Fitting a minibinder to a GNAT family acetyltransferase

The binder covers a patch of helix, strand and loop on a GNAT family acetyltransferase from Eubacteriales, where aromatic rings lie among polar and charged side chains. All structures and outcomes here come from computational prediction, not measurement, and real binding may differ.

Target sequence: MAEQFVLIENKDSYGLTWYEHAQPYFGSHRGMRFRIARDPMDDVALAPADKKGDADFVAIIWPEPYCFEATPEEKKTTNRFPFTMEGKEQMVAWLNEQYQTRFDEWETVRAKH

Starting binder, a helical protein of 78 residues: GSAEEKLAKKLYKKIKRKVKKSGDPLLKKLFKLFKKKTKKGKDLKPKDLDKIKQFLRFVKESSKYSPEFIKEVISHMQ

Predicted complex (target, then binder):
Amino acid sequence: MAEQFVLIENKDSYGLTWYEHAQPYFGSHRGMRFRIARDPMDDVALAPADKKGDADFVAIIWPEPYCFEATPEEKKTTNRFPFTMEGKEQMVAWLNEQYQTRFDEWETVRAKH
Amino acid sequence: GSAEEKLAKKLYKKIKRKVKKSGDPLLKKLFKLFKKKTKKGKDLKPKDLDKIKQFLRFVKESSKYSPEFIKEVISHMQ
Repeated sequence: MAEQFVLIENKDSYGLTWYEHAQPYFGSHRGMRFRIARDPMDDVALAPADKKGDADFVAIIWPEPYCFEATPEEKKTTNRFPFTMEGKEQMVAWLNEQYQTRFDEWETVRAKH
Repeated sequence: GSAEEKLAKKLYKKIKRKVKKSGDPLLKKLFKLFKKKTKKGKDLKPKDLDKIKQFLRFVKESSKYSPEFIKEVISHMQ
């Protein structure tokens, strides 16, 4: 049975500056692992706002137990959102949706590991 | 065991050395929080490699960060 999702609050995944410093965020929830990053991953945190360039939030999810680099690409699901606080909220909602709708997939790998 | 576990332990030691050599009290505080979240580097799993690589990258690039940004990151980890 699917458990009520509590994956990530915006405050727990840093503000935009973290990502503007070209830093990814890695997290996990009960068998689902994820990576959030700015694309492009240029370090633009200190640039003027009009010089930072257009960007997306890229969210990538995959099942346990391996790290991002060691996980085959066919096991990864990717989505993109505007690089804004509103886009980040859309991304978090999508991560929650992926956890809930694919719960059996995540629970199966969690039980094995 | 796994190759990922061995690499995670190696990189964890590298972080420890870099933070110690830095002499930066904010990085030392941040590493103290990182140690708590990673059980002081004991019983590392393959999945921990992502966070270890992320933290190592942060430490390597930290000379260009303002103290205020490092403090913000500390606040998020507490």

Binder helix 3 runs past target Phe26, Trp18 and Gln23, while helix 4 lies against target Tyr14, Trp18 and His21. Every mutation is in the binder, and each trial is built on and compared with the current lead, initially the starting design.

Problem: What do P46Q, F58T and K64R, all in helix 3, do together?

Solution: They are predicted to destabilize the complex greatly, leaving no reliable placement for the binder. Binder Phe58 had rested against target Trp18 and Gln23, Lys64 had paired with target Asp43, and Pro46 was peripheral. Losing the large ring is a plausible cause, though it is not tested alone.

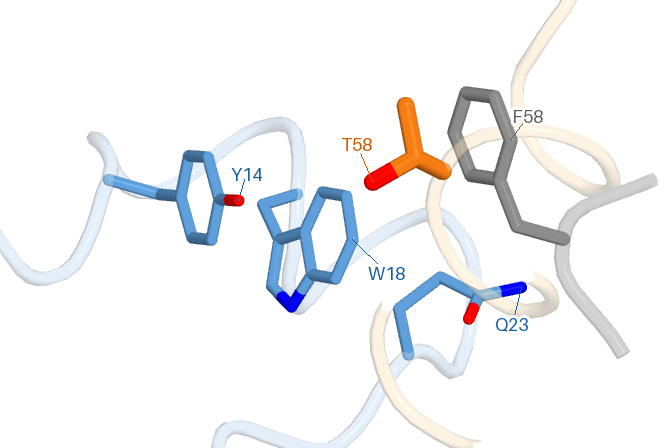
F58T overlaid on the earlier pose, with the old side chain gray, the new one orange, and target Tyr14, Trp18 and Gln23 blue. Throughout, dashed lines are the polar contacts of just the one model drawn; the text follows the consensus of the predictions, so the two can differ.

Problem: How do L49R and K64E in helix 3 fare with V73Q in helix 4?

Solution: Predicted affinity falls sharply, and the binder's position becomes uncertain. Polar side chains replace Leu49, which touched target Cys67, and Val73, which touched target Tyr14 and Trp18. Binder residue 64 also turns negative where it faced target Asp43. Any of these could be costly.

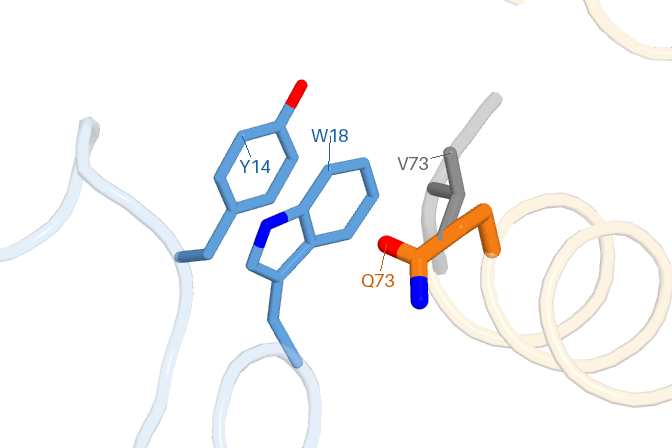
V73Q beside target Tyr14 and Trp18.

Problem: What follows from D50F and K53F in helix 3?

Solution: The calculation strongly disfavors the pair and finds no dependable arrangement. Binder Asp50 had nestled among target Phe26, Cys67 and Phe68, hydrogen bonding to the Phe68 backbone, while binder Lys53 formed a salt bridge with target Glu69. Phenylalanine side chains can supply neither polar interaction, which may explain the loss.

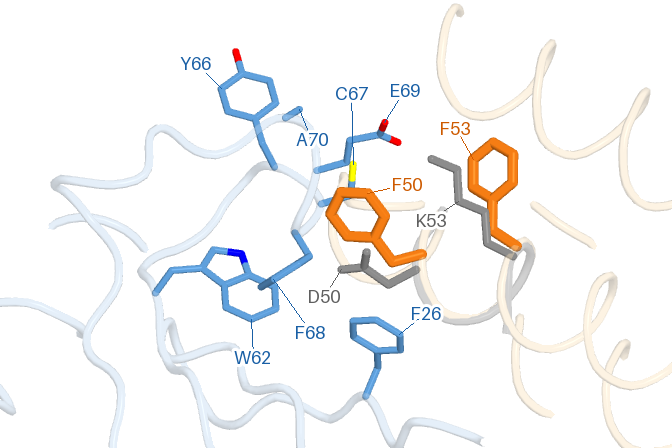
D50F and K53F overlaid on the earlier pose, near target Phe26, Cys67, Phe68 and Glu69.

Problem: What happens with P46A in helix 3 plus H76N and M77E in helix 4?

Solution: Predicted affinity rises, and this becomes the current lead. Binder Glu77 hydrogen bonds to target Tyr14, which methionine only grazed. Asn76 stays against that ring but gives up target Lys11, and Ala46 remains marginal. Binder Gln54 shifts its hydrogen bond from target Phe26 to Gln23, while binder Glu61 loses its own to Gln23. The new bond to Tyr14 may help, but the credit cannot be divided.

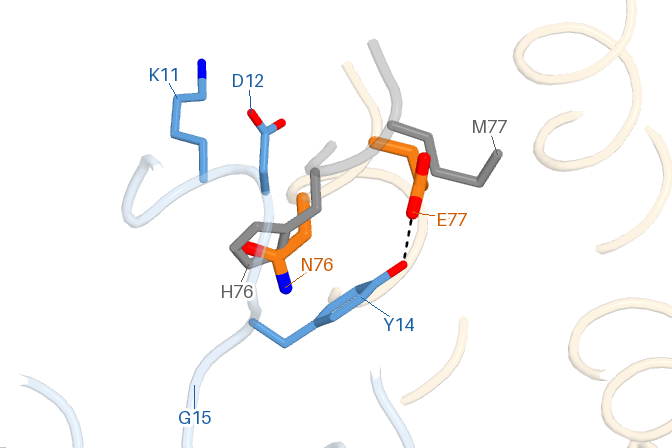
H76N and M77E with target Lys11, Asp12 and Tyr14.

Problem: How does E4T in helix 1 combine with D50I in helix 3?

Solution: The combination is heavily disfavored, with no trustworthy model of the complex. Binder Glu4 and Asp50 had hydrogen bonded to the target backbone at Cys67 and Phe68, respectively. Isoleucine has no side-chain oxygen, so it probably suits this stretch of backbone poorly.

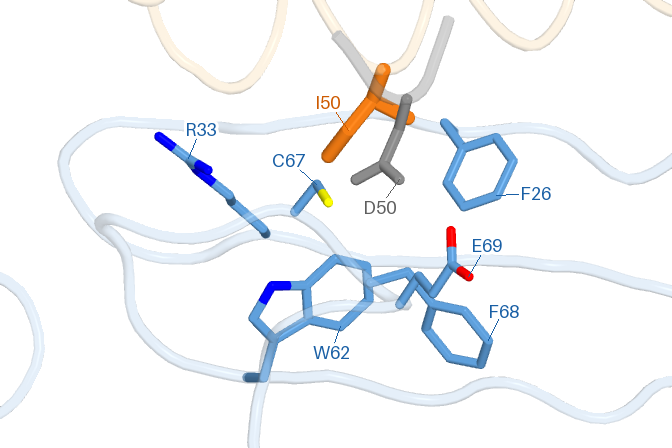
D50I overlaid on the earlier pose, among target Phe26, Cys67 and Phe68.

Problem: What does L49M in helix 3 do alone?

Solution: It is predicted to destabilize the complex. Methionine meets target Cys67 just as leucine did, although binder Glu4 no longer leans on target Tyr66. Branched leucine may fit more snugly, but the contacts offer little explanation.

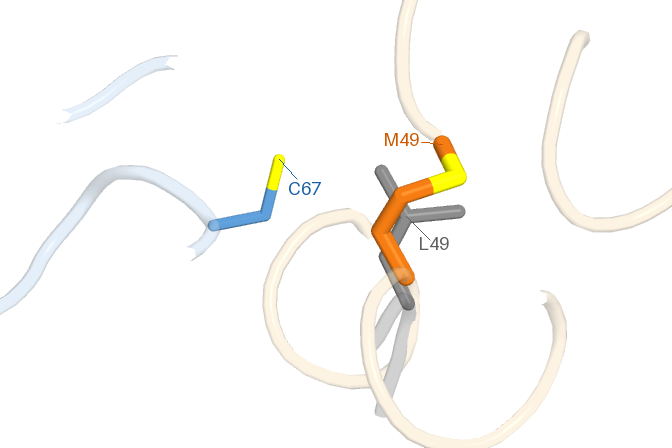
L49M next to target Cys67.

Problem: What about K51H in helix 3 with F69E and E72I in helix 4?

Solution: Predicted affinity drops steeply, and the binder cannot be placed with any certainty. Lys51 had contacted target Phe26, Glu72 only brushed target Thr17, and Phe69 covered target Thr17, Trp18 and His21. Putting a charge on that largely aromatic surface is a likely liability.

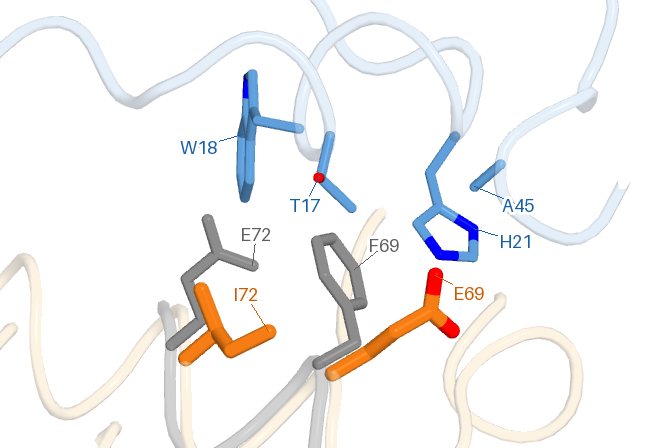
F69E and E72I overlaid on the earlier pose, by target Thr17, Trp18 and His21.

Problem: How does the design respond to K39G in a loop and S75N in helix 4?

Solution: The calculation favors them, and both join the current lead. Neither position has a lasting contact with the target before or after, so the interface does not explain the gain.

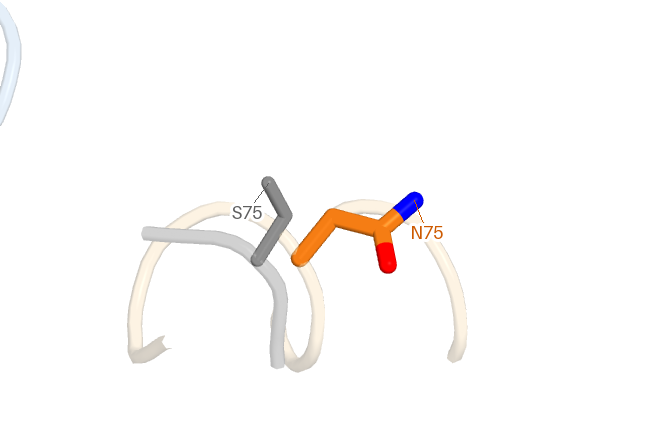
S75N, with no target residue near enough to draw.

Problem: What is the effect of Y65F, in the loop between helices 3 and 4?

Solution: It is predicted to stabilize the complex and is carried forward. Binder Tyr65 hydrogen bonded to target Gln23, whereas Phe65 lies against target His21. Binder Glu61 now bonds to Gln23, and binder Arg57 to the backbone of target Ala22. Removing the hydroxyl may let the ring settle while freeing Gln23 for another partner.

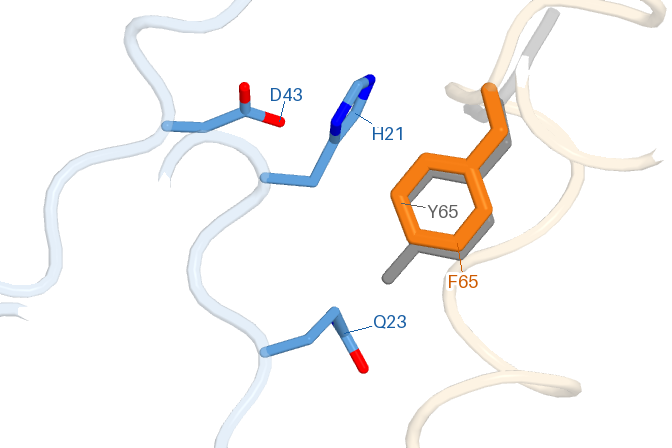
Y65F with target His21, Gln23 and Asp43.

Problem: Where do Q54F in helix 3 and F69L in helix 4 take the design?

Solution: Predicted affinity falls a long way. Binder Phe54 keeps glutamine's neighbors, target Trp18, Pro24 and Phe26, but loses the hydrogen bond to target Gln23. The smaller Leu69 reaches target His21 but no longer Thr17 or Trp18, and binder Phe65 and Val73 lose contacts too. Hydrophobic character alone seems insufficient here.

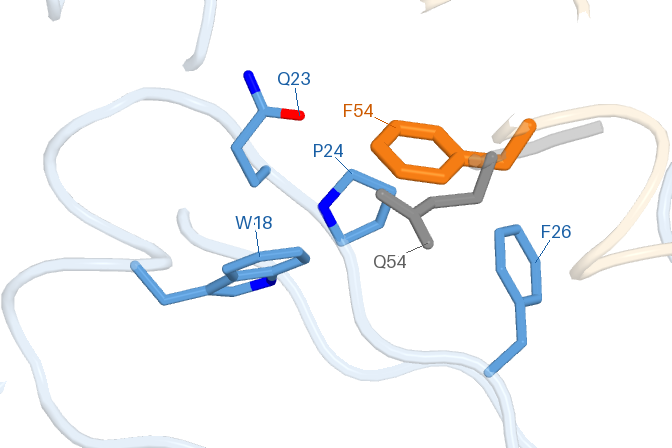
Q54F among target Trp18, Gln23, Pro24 and Phe26.

Problem: What comes of F65S in the loop with F69N in helix 4?

Solution: A large destabilization is predicted. Binder Ser65 leaves target His21 and merely skims Leu46. Binder Asn69 hydrogen bonds to target His21 and the Ala45 backbone but abandons Thr17 and Trp18. The new polar bonds apparently cannot make up for the lost aromatic packing.

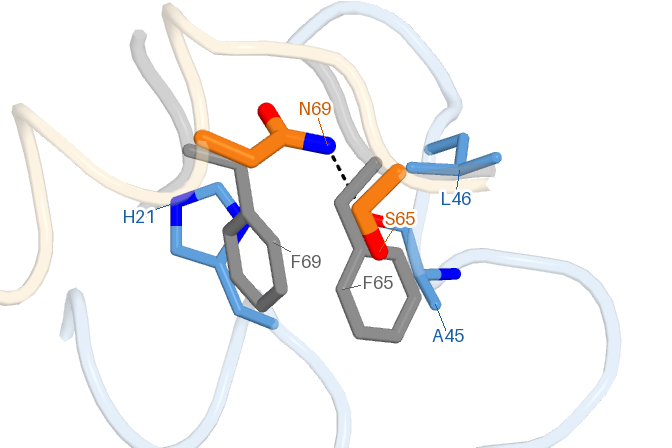
F69N and F65S near target His21, Ala45 and Leu46, with the old binder overlaid on the new pose.

Problem: How does the loop mutation F65K fare?

Solution: It is disfavored by the calculation. Lysine gains a salt bridge to target Asp43 and a hydrogen bond to the His21 backbone. However, the ring contact with His21 goes, as do the hydrogen bonds from binder Arg57 and Glu61. The new charge pair seems worth less than what it displaces.

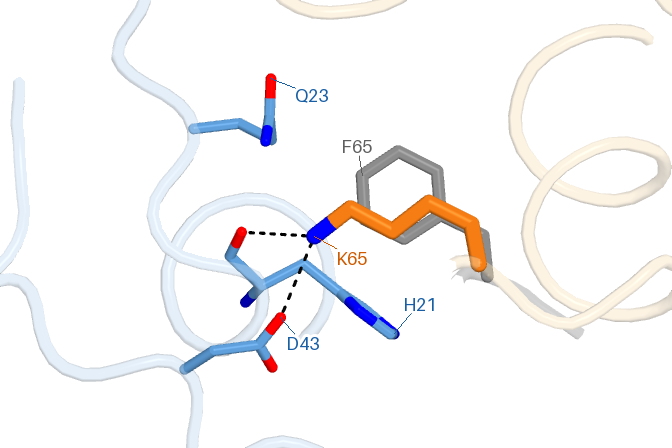
F65K with target His21, Gln23 and Asp43.

Problem: What do E4Q in helix 1 and D50E in helix 3 produce?

Solution: They bring a steep fall in predicted affinity. Binder Gln4 loses glutamate's hold on target Tyr66 and Cys67. Binder Glu50 keeps the bond to the target Phe68 backbone but no longer sits closely against that residue. Its extra length may fit poorly despite the unchanged charge.

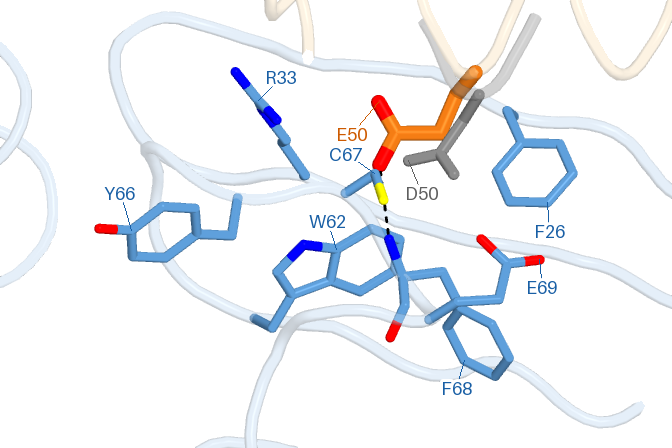
D50E among target Phe26, Cys67 and Phe68.

Problem: And E4V in helix 1, by itself?

Solution: Predicted affinity is essentially unchanged, so the current lead stays. Valine gives up the contacts with target Tyr66 and Cys67, while binder Lys64 gains a salt bridge to target Asp43. Binder Glu4 thus looks dispensable, which points to position 50 as the likelier cause when both were mutated.

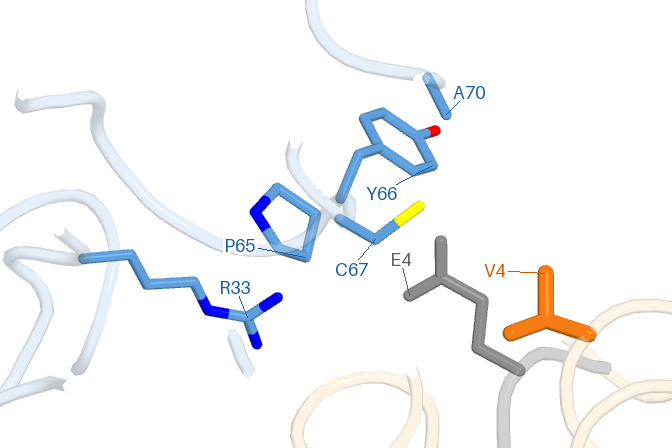
E4V near target Arg33, Tyr66 and Cys67.

Problem: What results from K53Y and R57G in helix 3 with F69M in helix 4?

Solution: The set is strongly disfavored, and no credible binding arrangement emerges. It removes the lysine paired with target Glu69, the arginine bonded to target Ala22, and the ring covering target Trp18. Glycine may also weaken the helix. These effects cannot be separated.

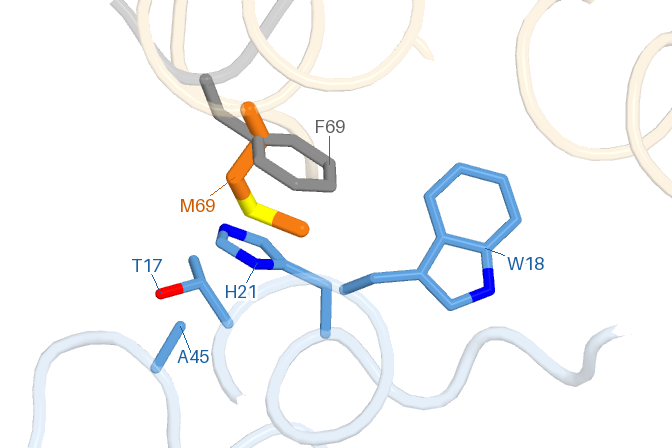
F69M overlaid on the earlier pose, by target Thr17, Trp18 and His21.

Problem: How do K47S and R57K in helix 3 work out with E77F in helix 4?

Solution: Predicted affinity falls. Binder Lys57 loses arginine's bond to the target Ala22 backbone, perhaps through shorter reach. Phe77 touches target Tyr14 without hydrogen bonding to it, and binder residue 47 stays peripheral. New contacts elsewhere, with target Arg33 and Thr17, apparently do not compensate.

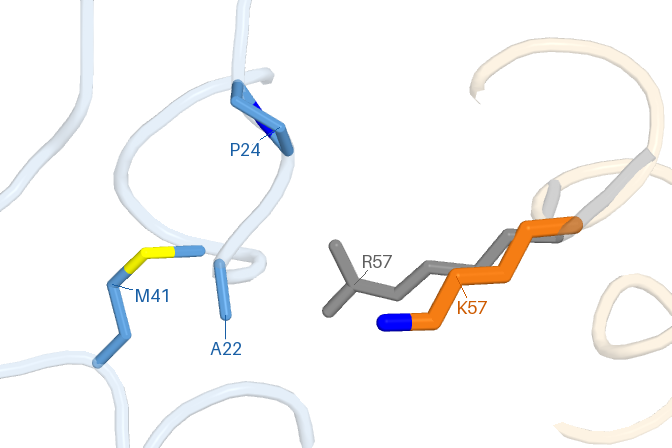
R57K with target Ala22, Pro24 and Met41.

Problem: What do G1S at the binder's N terminus and K18L in helix 1 change?

Solution: They are predicted to stabilize the complex, and both are kept. Binder residue 1 shifts its glancing contact from target Pro65 to Tyr66, binder residue 18 has no steady target partner in either form, and binder Glu4 settles against target Cys67. These small differences do not clearly account for the gain.

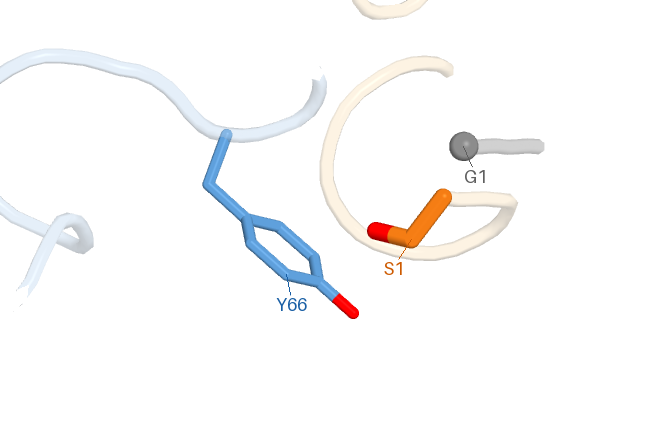
G1S beside target Tyr66.

The best design overall carries G1S, K18L, K39G, P46A, Y65F, S75N, H76N and M77E, and the calculation favors it far above the start.

Final sequence: SSAEEKLAKKLYKKIKRLVKKSGDPLLKKLFKLFKKKTGKGKDLKAKDLDKIKQFLRFVKESSKFSPEFIKEVINNEQ

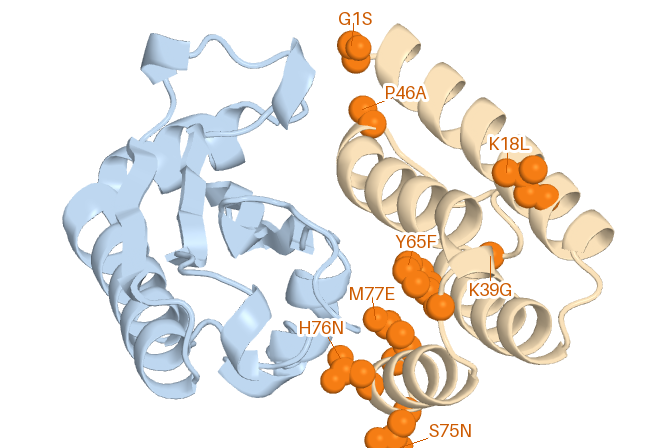
The final complex, with the target pale blue, the binder pale orange and side chains that differ from the start as orange spheres.

The predictions favor a binder that covers the target's aromatic patch with well-fitted nonpolar side chains. Binder Phe58 and Phe69 lie against target Trp18, Val73 spans target Tyr14 and Trp18, and Phe65 meets target His21. The clearest preferences come from single mutations: phenylalanine over tyrosine or lysine at binder position 65, and leucine over methionine at 49, beside target Cys67.

Around that patch, the favored design uses polar side chains of suitable reach. Binder Asp50 bonds to the target backbone at Phe68, Lys51 and Gln54 to the backbone at Phe26, and Arg57 to the backbone at Ala22. Binder Glu61 and Glu77 hydrogen bond to target Gln23 and Tyr14, respectively, while binder Lys53 and Lys64 pair with target Glu69 and Asp43. Binder position 4 tolerates valine.

The calculation disfavors designs that replace binder Asp50, even with glutamate, remove the rings at 58 or 69, or shorten Arg57, although these mutations were only tried alongside others. It also argues against trading aromatic packing near target His21 for extra hydrogen bonds or a salt bridge.